Biochemist: A phenylalanine sits amid a greasy helical face, beside the edge of a sheet. That is our site on a RelA/SpoT domain-containing protein from Pseudomonadota, and we have a 64-residue minibinder for it.

Target: MASQDYETEKVAFRDFYDTSWDIMDAARNAFLTLVRSLLATDPAIAGAKVEGRVKEREECLSKFRLKYLTVLESEKTAYSIRDHISDLIGLRIVCFYEDDVERVKALI

Starting binder: MKTLLERLAENSGEAAEIAERFGISFEELREMPLELYIEDADDPDDPFRPASDPDGATFRRVRR

Predicted starting complex, target first:
């Protein structure tokens, strides 16, 4: 559901997020397993770690407020906060060796 | 155009099995908003980066 009322849309997002917690956590684990499996196929990538997270609920709201709210209010556009969160799941591949960054990019 | 999930699935014949292992369908996994970051280590002894970057600020332990 979409509206132009920020307080209404925060309530809707919180409900969506809290209801979806288990599936988001499952997605984080599935993505972690897949990426780690792919990296394991290249033994030359020895110094990489993979981290994953579900973006915290209030951080999703903070990002939305900082990046999108003013523009959407000025445009008088009905919106749903969930449609603007592109990083609900985040994965980070951290390379200890700078040269491995480009190697990982090519593999992925 | 390939999504990240499609690229991962090409290199693992187990993608649907892995999704099911964690209780999520392949379609649900495909629809999940995901961003991937590939970075060098700024502090290899710190498992999480400082909270000053909005995208990086959310790499914290999942709360119980």

Structural biologist: That is the target's Phe31. The binder's helices cover that face, while its strand pairs with the target's strand from Ile89 to Cys95. Every structure and binding effect here is a computer prediction, not a measurement.

Biochemist: The first candidate changes the binder's alanine 41 to isoleucine and valine 62 to arginine. Ala41 contacts target Cys95 and Phe96; Val62 grazes target Arg28. Should it bind worse?

Structural biologist: No, predicted binding is about the same. Ile41 only brushes target Val94 and Arg62 has no steady contact, so the old contacts seem dispensable. The start remains the working design.

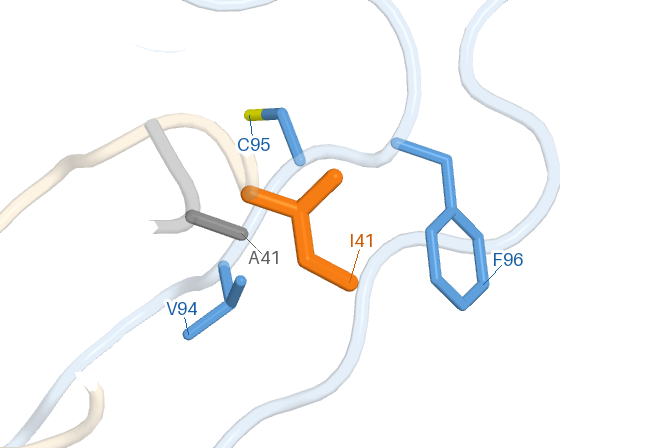
Alanine 41 to isoleucine near target Val94, Cys95 and Phe96, with the old side chain gray, the new orange and the target blue. Dashes in these pictures mark polar contacts in a single prediction; some don't hold up in repeat predictions, and the text doesn't count them.

Biochemist: Do glutamate 14 to asparagine and glycine 56 to aspartate, both without steady target contacts, weaken binding?

Structural biologist: No, they are predicted to strengthen it, and this becomes the working design. Neither new residue makes steady contact, so the effect is presumably indirect. Binder Leu8 replaces Leu5 against target Phe31, and binder Asn11 gains a hydrogen bond to target Ser37.

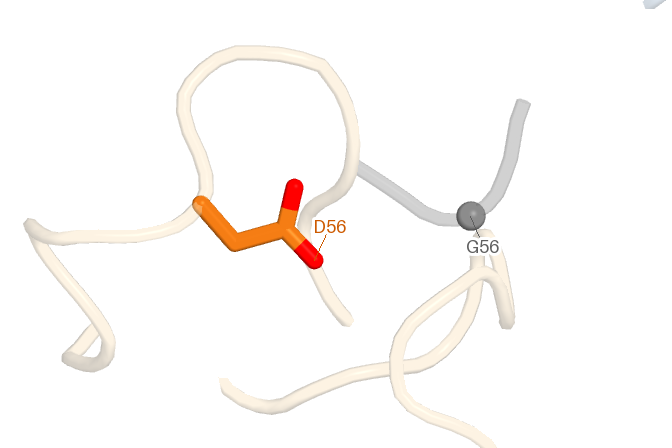
Glycine 56 to aspartate, old binder overlaid on the new pose, with no target residue near enough to draw.

Biochemist: Next, isoleucine 18 to valine and aspartate 40 to serine. Ile18 rests on target Thr33 and Leu34; Asp40 faces like-charged target Glu98. Does complementarity improve?

Structural biologist: No, modelled binding is essentially unchanged. Val18 keeps both contacts and Ser40 hydrogen-bonds to target Glu98, but Asn11 loses its bond, perhaps offsetting that. Neither is kept.

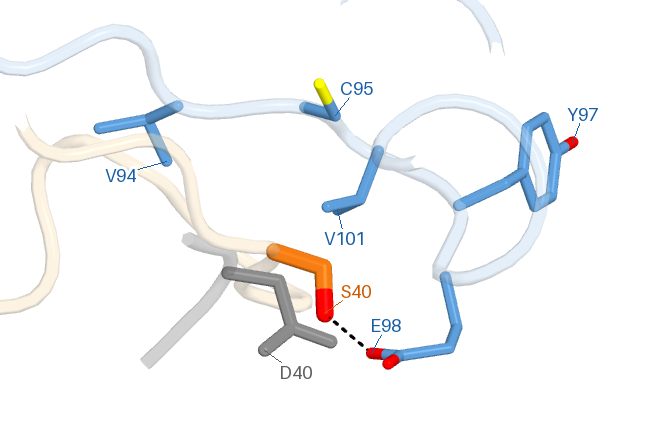
Aspartate 40 to serine near target Tyr97 and Glu98.

Biochemist: Should leucine 36 to isoleucine with alanine 41 to glutamate bind worse? Leu36 touches target Leu91, Ile93 and Ile108; Ala41 now lacks steady contacts.

Structural biologist: No, it should bind comparably, so the working design stays. Ile36 loses target Ile108 but still covers the strand, which apparently suffices. Glu41 only skims the target.

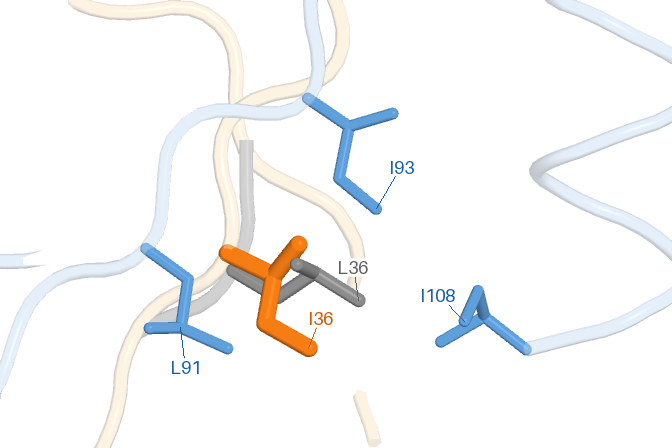
Leucine 36 to isoleucine beside target Leu91, Ile93 and Ile108.

Biochemist: Take isoleucine 24 to phenylalanine and phenylalanine 48 to asparagine. Ile24 meets target Ile23, Ala26 and Ala27; Phe48 meets target Glu51, Arg53 and Arg92. Does binding weaken?

Structural biologist: Yes, sharply, in the prediction. Phe24 keeps the same partners, while Asn48 makes no steady contact. Losing that aromatic cover may hurt, though neither substitution is isolated.

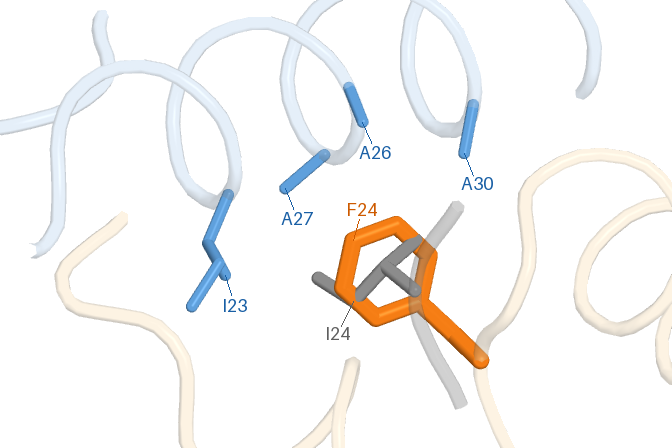
Isoleucine 24 to phenylalanine against target Ile23, Ala26 and Ala27.

Biochemist: Do glutamate 35 to leucine and aspartate 42 to histidine improve the fit? Glu35 hydrogen-bonds to target Ser86 beside like-charged Asp87; Asp42 grazes target Arg92.

Structural biologist: No, computed binding stays level, and we keep neither. Leu35 preserves the backbone pairing, and shedding the repulsion may balance the lost hydrogen bond. His42 has no steady contact.

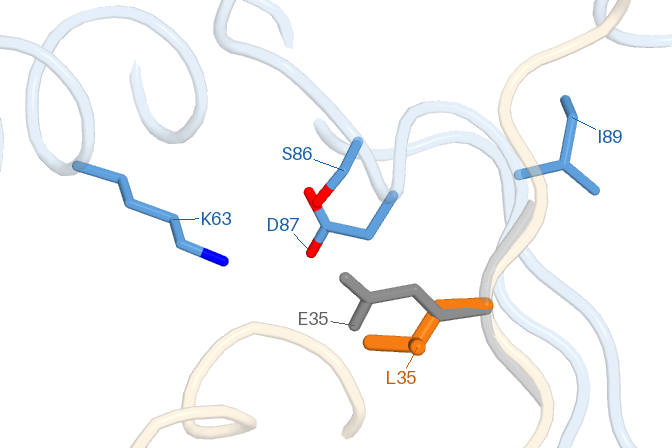
Glutamate 35 to leucine near target Ser86 and Asp87.

Biochemist: Should glycine 23 to leucine with glutamate 28 to leucine bind worse? Gly23 brushes target Ile23 and Ala26; Glu28 lies against that isoleucine.

Structural biologist: Yes, far worse, by prediction. Leu28 keeps that contact and Leu23 has none. Possibly the binder's loop needs glycine's flexibility, since its helices also lose contacts with target Phe31, Leu34 and Ser37.

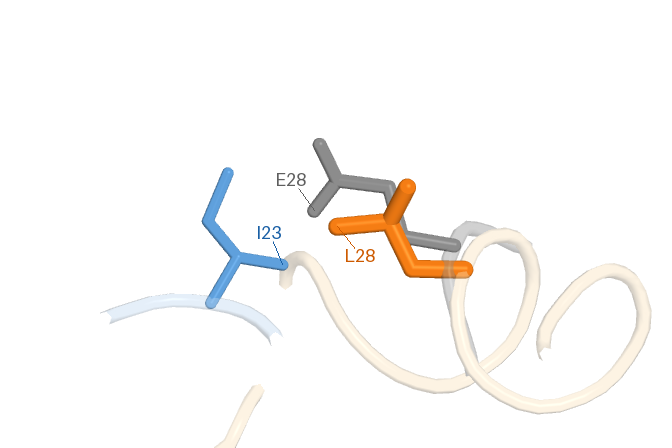
Glutamate 28 to leucine beside target Ile23.

Biochemist: Do arginine 7 to lysine and arginine 60 to glutamine weaken binding? Arg7 bonds to target Leu107's backbone and touches Ile108; Arg60 lacks steady contacts.

Structural biologist: No, predicted binding looks unaffected, so the working design stands. Lys7 bonds to target Ile108's backbone instead, suggesting either long, positive side chain serves. Gln60 hardly reaches the target.

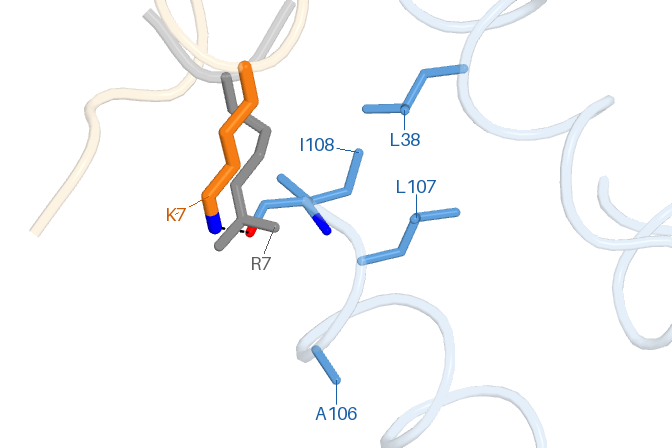
Arginine 7 to lysine near target Leu107 and Ile108.

Biochemist: Now proline 33 to tyrosine and aspartate 46 to lysine. Pro33 nestles against target Ser86 and Leu88, with backbone bonds to Leu88 and Ile89; Asp46 has no steady partner. Does complementarity improve?

Structural biologist: No, predicted binding worsens greatly. The binder cannot be placed reliably, so contacts offer no explanation. Proline may shape the entry to its strand, but the charge reversal could also matter.

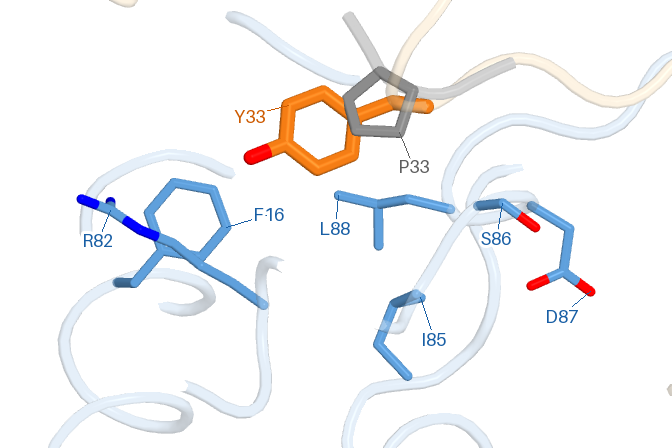
Proline 33 to tyrosine near target Ser86, Asp87 and Leu88.

Biochemist: Should phenylalanine 22 to tyrosine with glutamate 39 to valine bind worse? Phe22 covers target Ala26, Asn29 and Ala30; Glu39 forms a salt bridge with target Arg92.

Structural biologist: No, it should bind better, and it becomes the working design. Tyr22 adds a hydrogen bond to target Thr33. Val39 gives up the salt bridge but packs against target Arg92 and Val94, and its branched shape suits a strand. Either could be responsible.

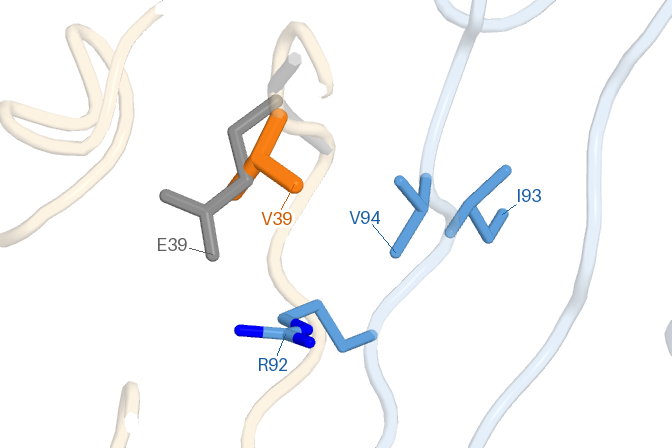
Glutamate 39 to valine beside target Arg92, Ile93 and Val94.

Biochemist: Do asparagine 11 to arginine and tyrosine 37 to proline weaken binding? Asn11 bonds to target Ser37 and touches Leu38; Tyr37 pairs with the backbone of target Leu91 and Ile93.

Structural biologist: Yes, the predicted loss is large. Arg11 trades target Ser37 for Leu107's backbone, which binder Arg7 loses. Pro37, lacking an amide hydrogen, drops the bond to target Leu91. Both plausibly hurt.

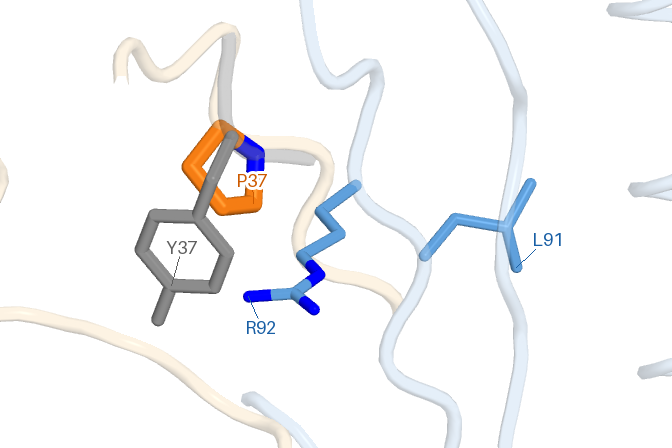
Tyrosine 37 to proline beside target Leu91 and Arg92.

Biochemist: Does complementarity improve if asparagine 11 to arginine comes with aspartate 45 to proline, where there is no steady contact?

Structural biologist: No, modelled binding is much worse. Pro45 makes no steady contact either. Arg11 again takes Arg7's partner, and binder Leu8 leaves target Phe31, suggesting a shifted first helix.

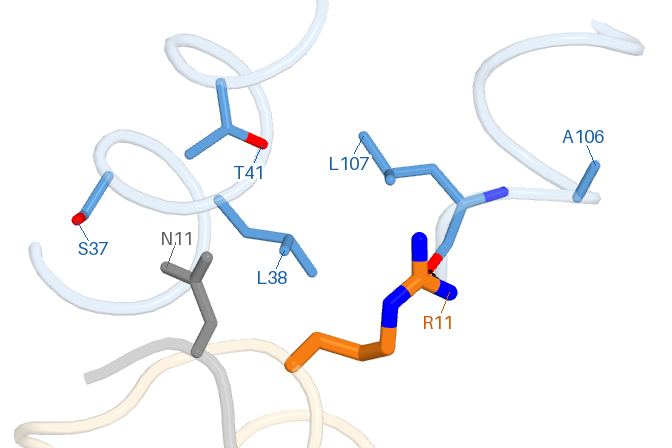
Asparagine 11 to arginine near target Ser37, Leu38 and Leu107.

Biochemist: Should isoleucine 18 to valine with valine 39 to methionine bind worse? Ile18 touches target Thr33 and Leu34; Val39 touches target Arg92 and Val94.

Structural biologist: Yes, worse than the working design, by prediction. Val18 adds target Ala30, while Met39 loses target Arg92. Since Val18 appeared tolerated earlier, the unbranched methionine is the likelier cause.

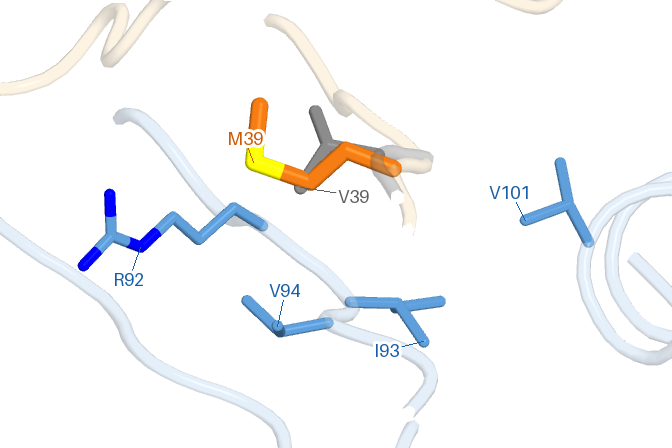
Valine 39 to methionine near target Arg92 and Val94.

Biochemist: Do leucine 8 to isoleucine and leucine 36 to isoleucine weaken binding? Leu8 contacts target Phe31, Leu34, Val35 and Leu38; Leu36 contacts target Leu91 and Ile93.

Structural biologist: Yes, severely, as modelled. Ile36 keeps its partners and seemed harmless before. Ile8 loses target Phe31 and Val35, so branching near the backbone probably fits this hollow poorly.

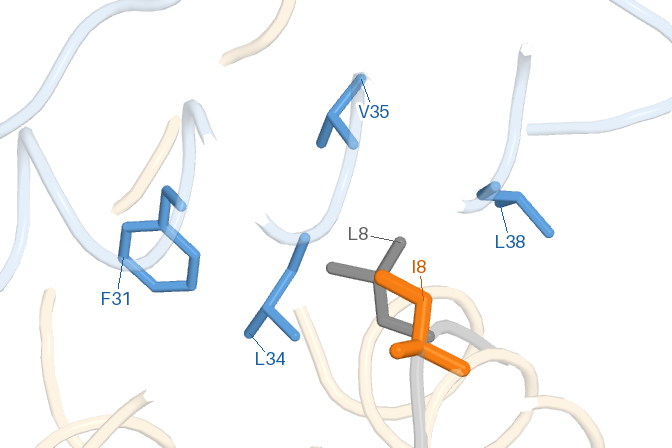
Leucine 8 to isoleucine among target Phe31, Leu34, Val35 and Leu38.

Biochemist: Do serine 12 to alanine and phenylalanine 59 to tyrosine improve the fit? Ser12 skims target Leu34 and Ser37; Phe59 now lacks steady contacts.

Structural biologist: No, predicted binding falls steeply. Contacts at both positions are unchanged and don't explain it, though elsewhere Leu8 and Asn11 lose target Phe31 and Ser37.

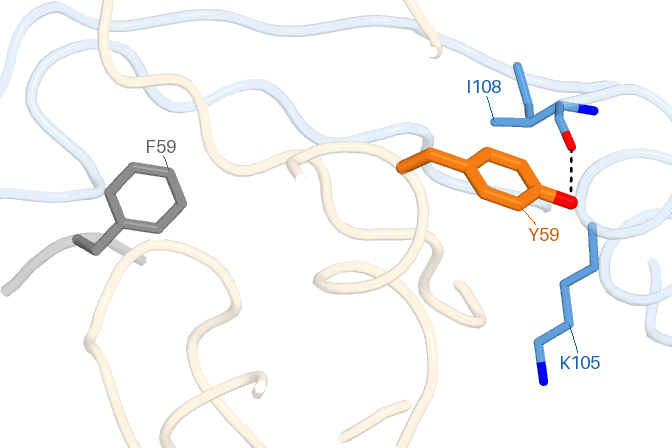
Phenylalanine 59 to tyrosine near target Lys105 and Ile108, old binder overlaid on the new pose.

Biochemist: Should tyrosine 37 to proline, at that backbone pairing, bind worse alongside arginine 49 to aspartate, which has no steady partner?

Structural biologist: Yes, it should be far worse. Asp49 stays unengaged, while Pro37 again forfeits the bond to target Leu91. Disrupted strand pairing is the likely common cause.

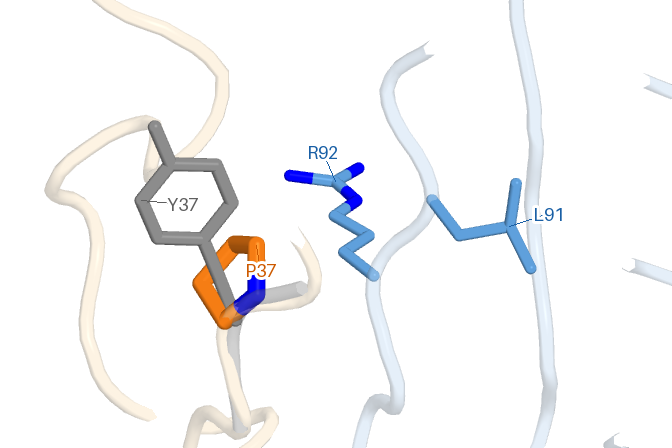
Tyrosine 37 to proline against target Leu91 and Arg92.

Biochemist: Do asparagine 11 to arginine and serine 12 to alanine, both beside target Ser37, weaken binding?

Structural biologist: Yes, greatly, in the prediction. Ala12 only grazes target Leu34, and Arg11 again swaps target Ser37 for Leu107. Every candidate carrying either fares badly, although neither appears alone.

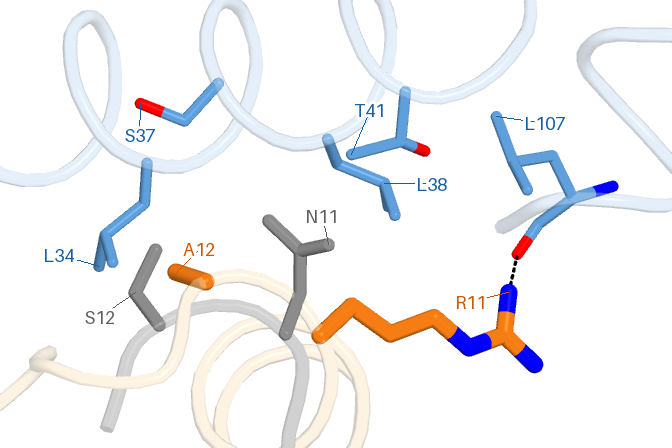
Asparagine 11 to arginine and serine 12 to alanine near target Leu34, Ser37 and Leu107.

Biochemist: Which design is best overall?

Structural biologist: The working design, carrying Asn14, Tyr22, Val39 and Asp56. It has a confident modelled interface and is predicted to bind far better than the start.

Final binder: MKTLLERLAENSGNAAEIAERYGISFEELREMPLELYIVDADDPDDPFRPASDPDDATFRRVRR

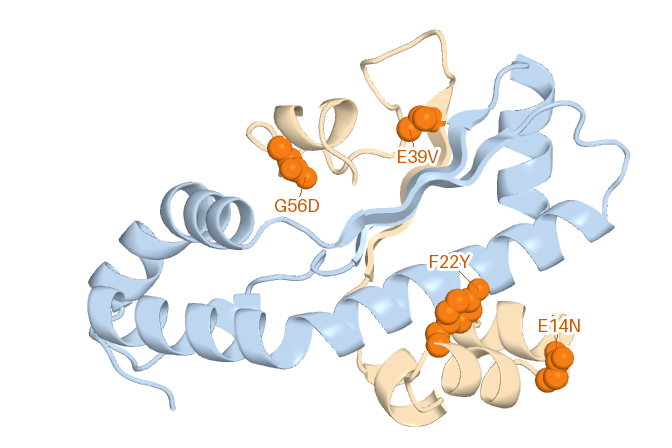
The final complex, target pale blue and binder pale orange, with changed side chains as orange spheres.

Biochemist: So what does this target want?

Structural biologist: The predictions favor hydrophobic cover around its Phe31, with leucine at binder position 8, bordered by hydrogen bonds from Asn11 to target Ser37 and Tyr22 to target Thr33. They also favor an unbroken binder strand from Pro33 to position 39, with aliphatic residues at 34, 36 and 38 and a small, branched valine at 39. Binder positions 7, 35 and 41 look more forgiving.

The predictions argue against proline at binder position 37, arginine at 11, isoleucine at 8 and methionine at 39, and more tentatively against replacing the binder's Ser12, Gly23, Pro33 or Phe48. Because substitutions come in pairs, each individual preference remains an inference.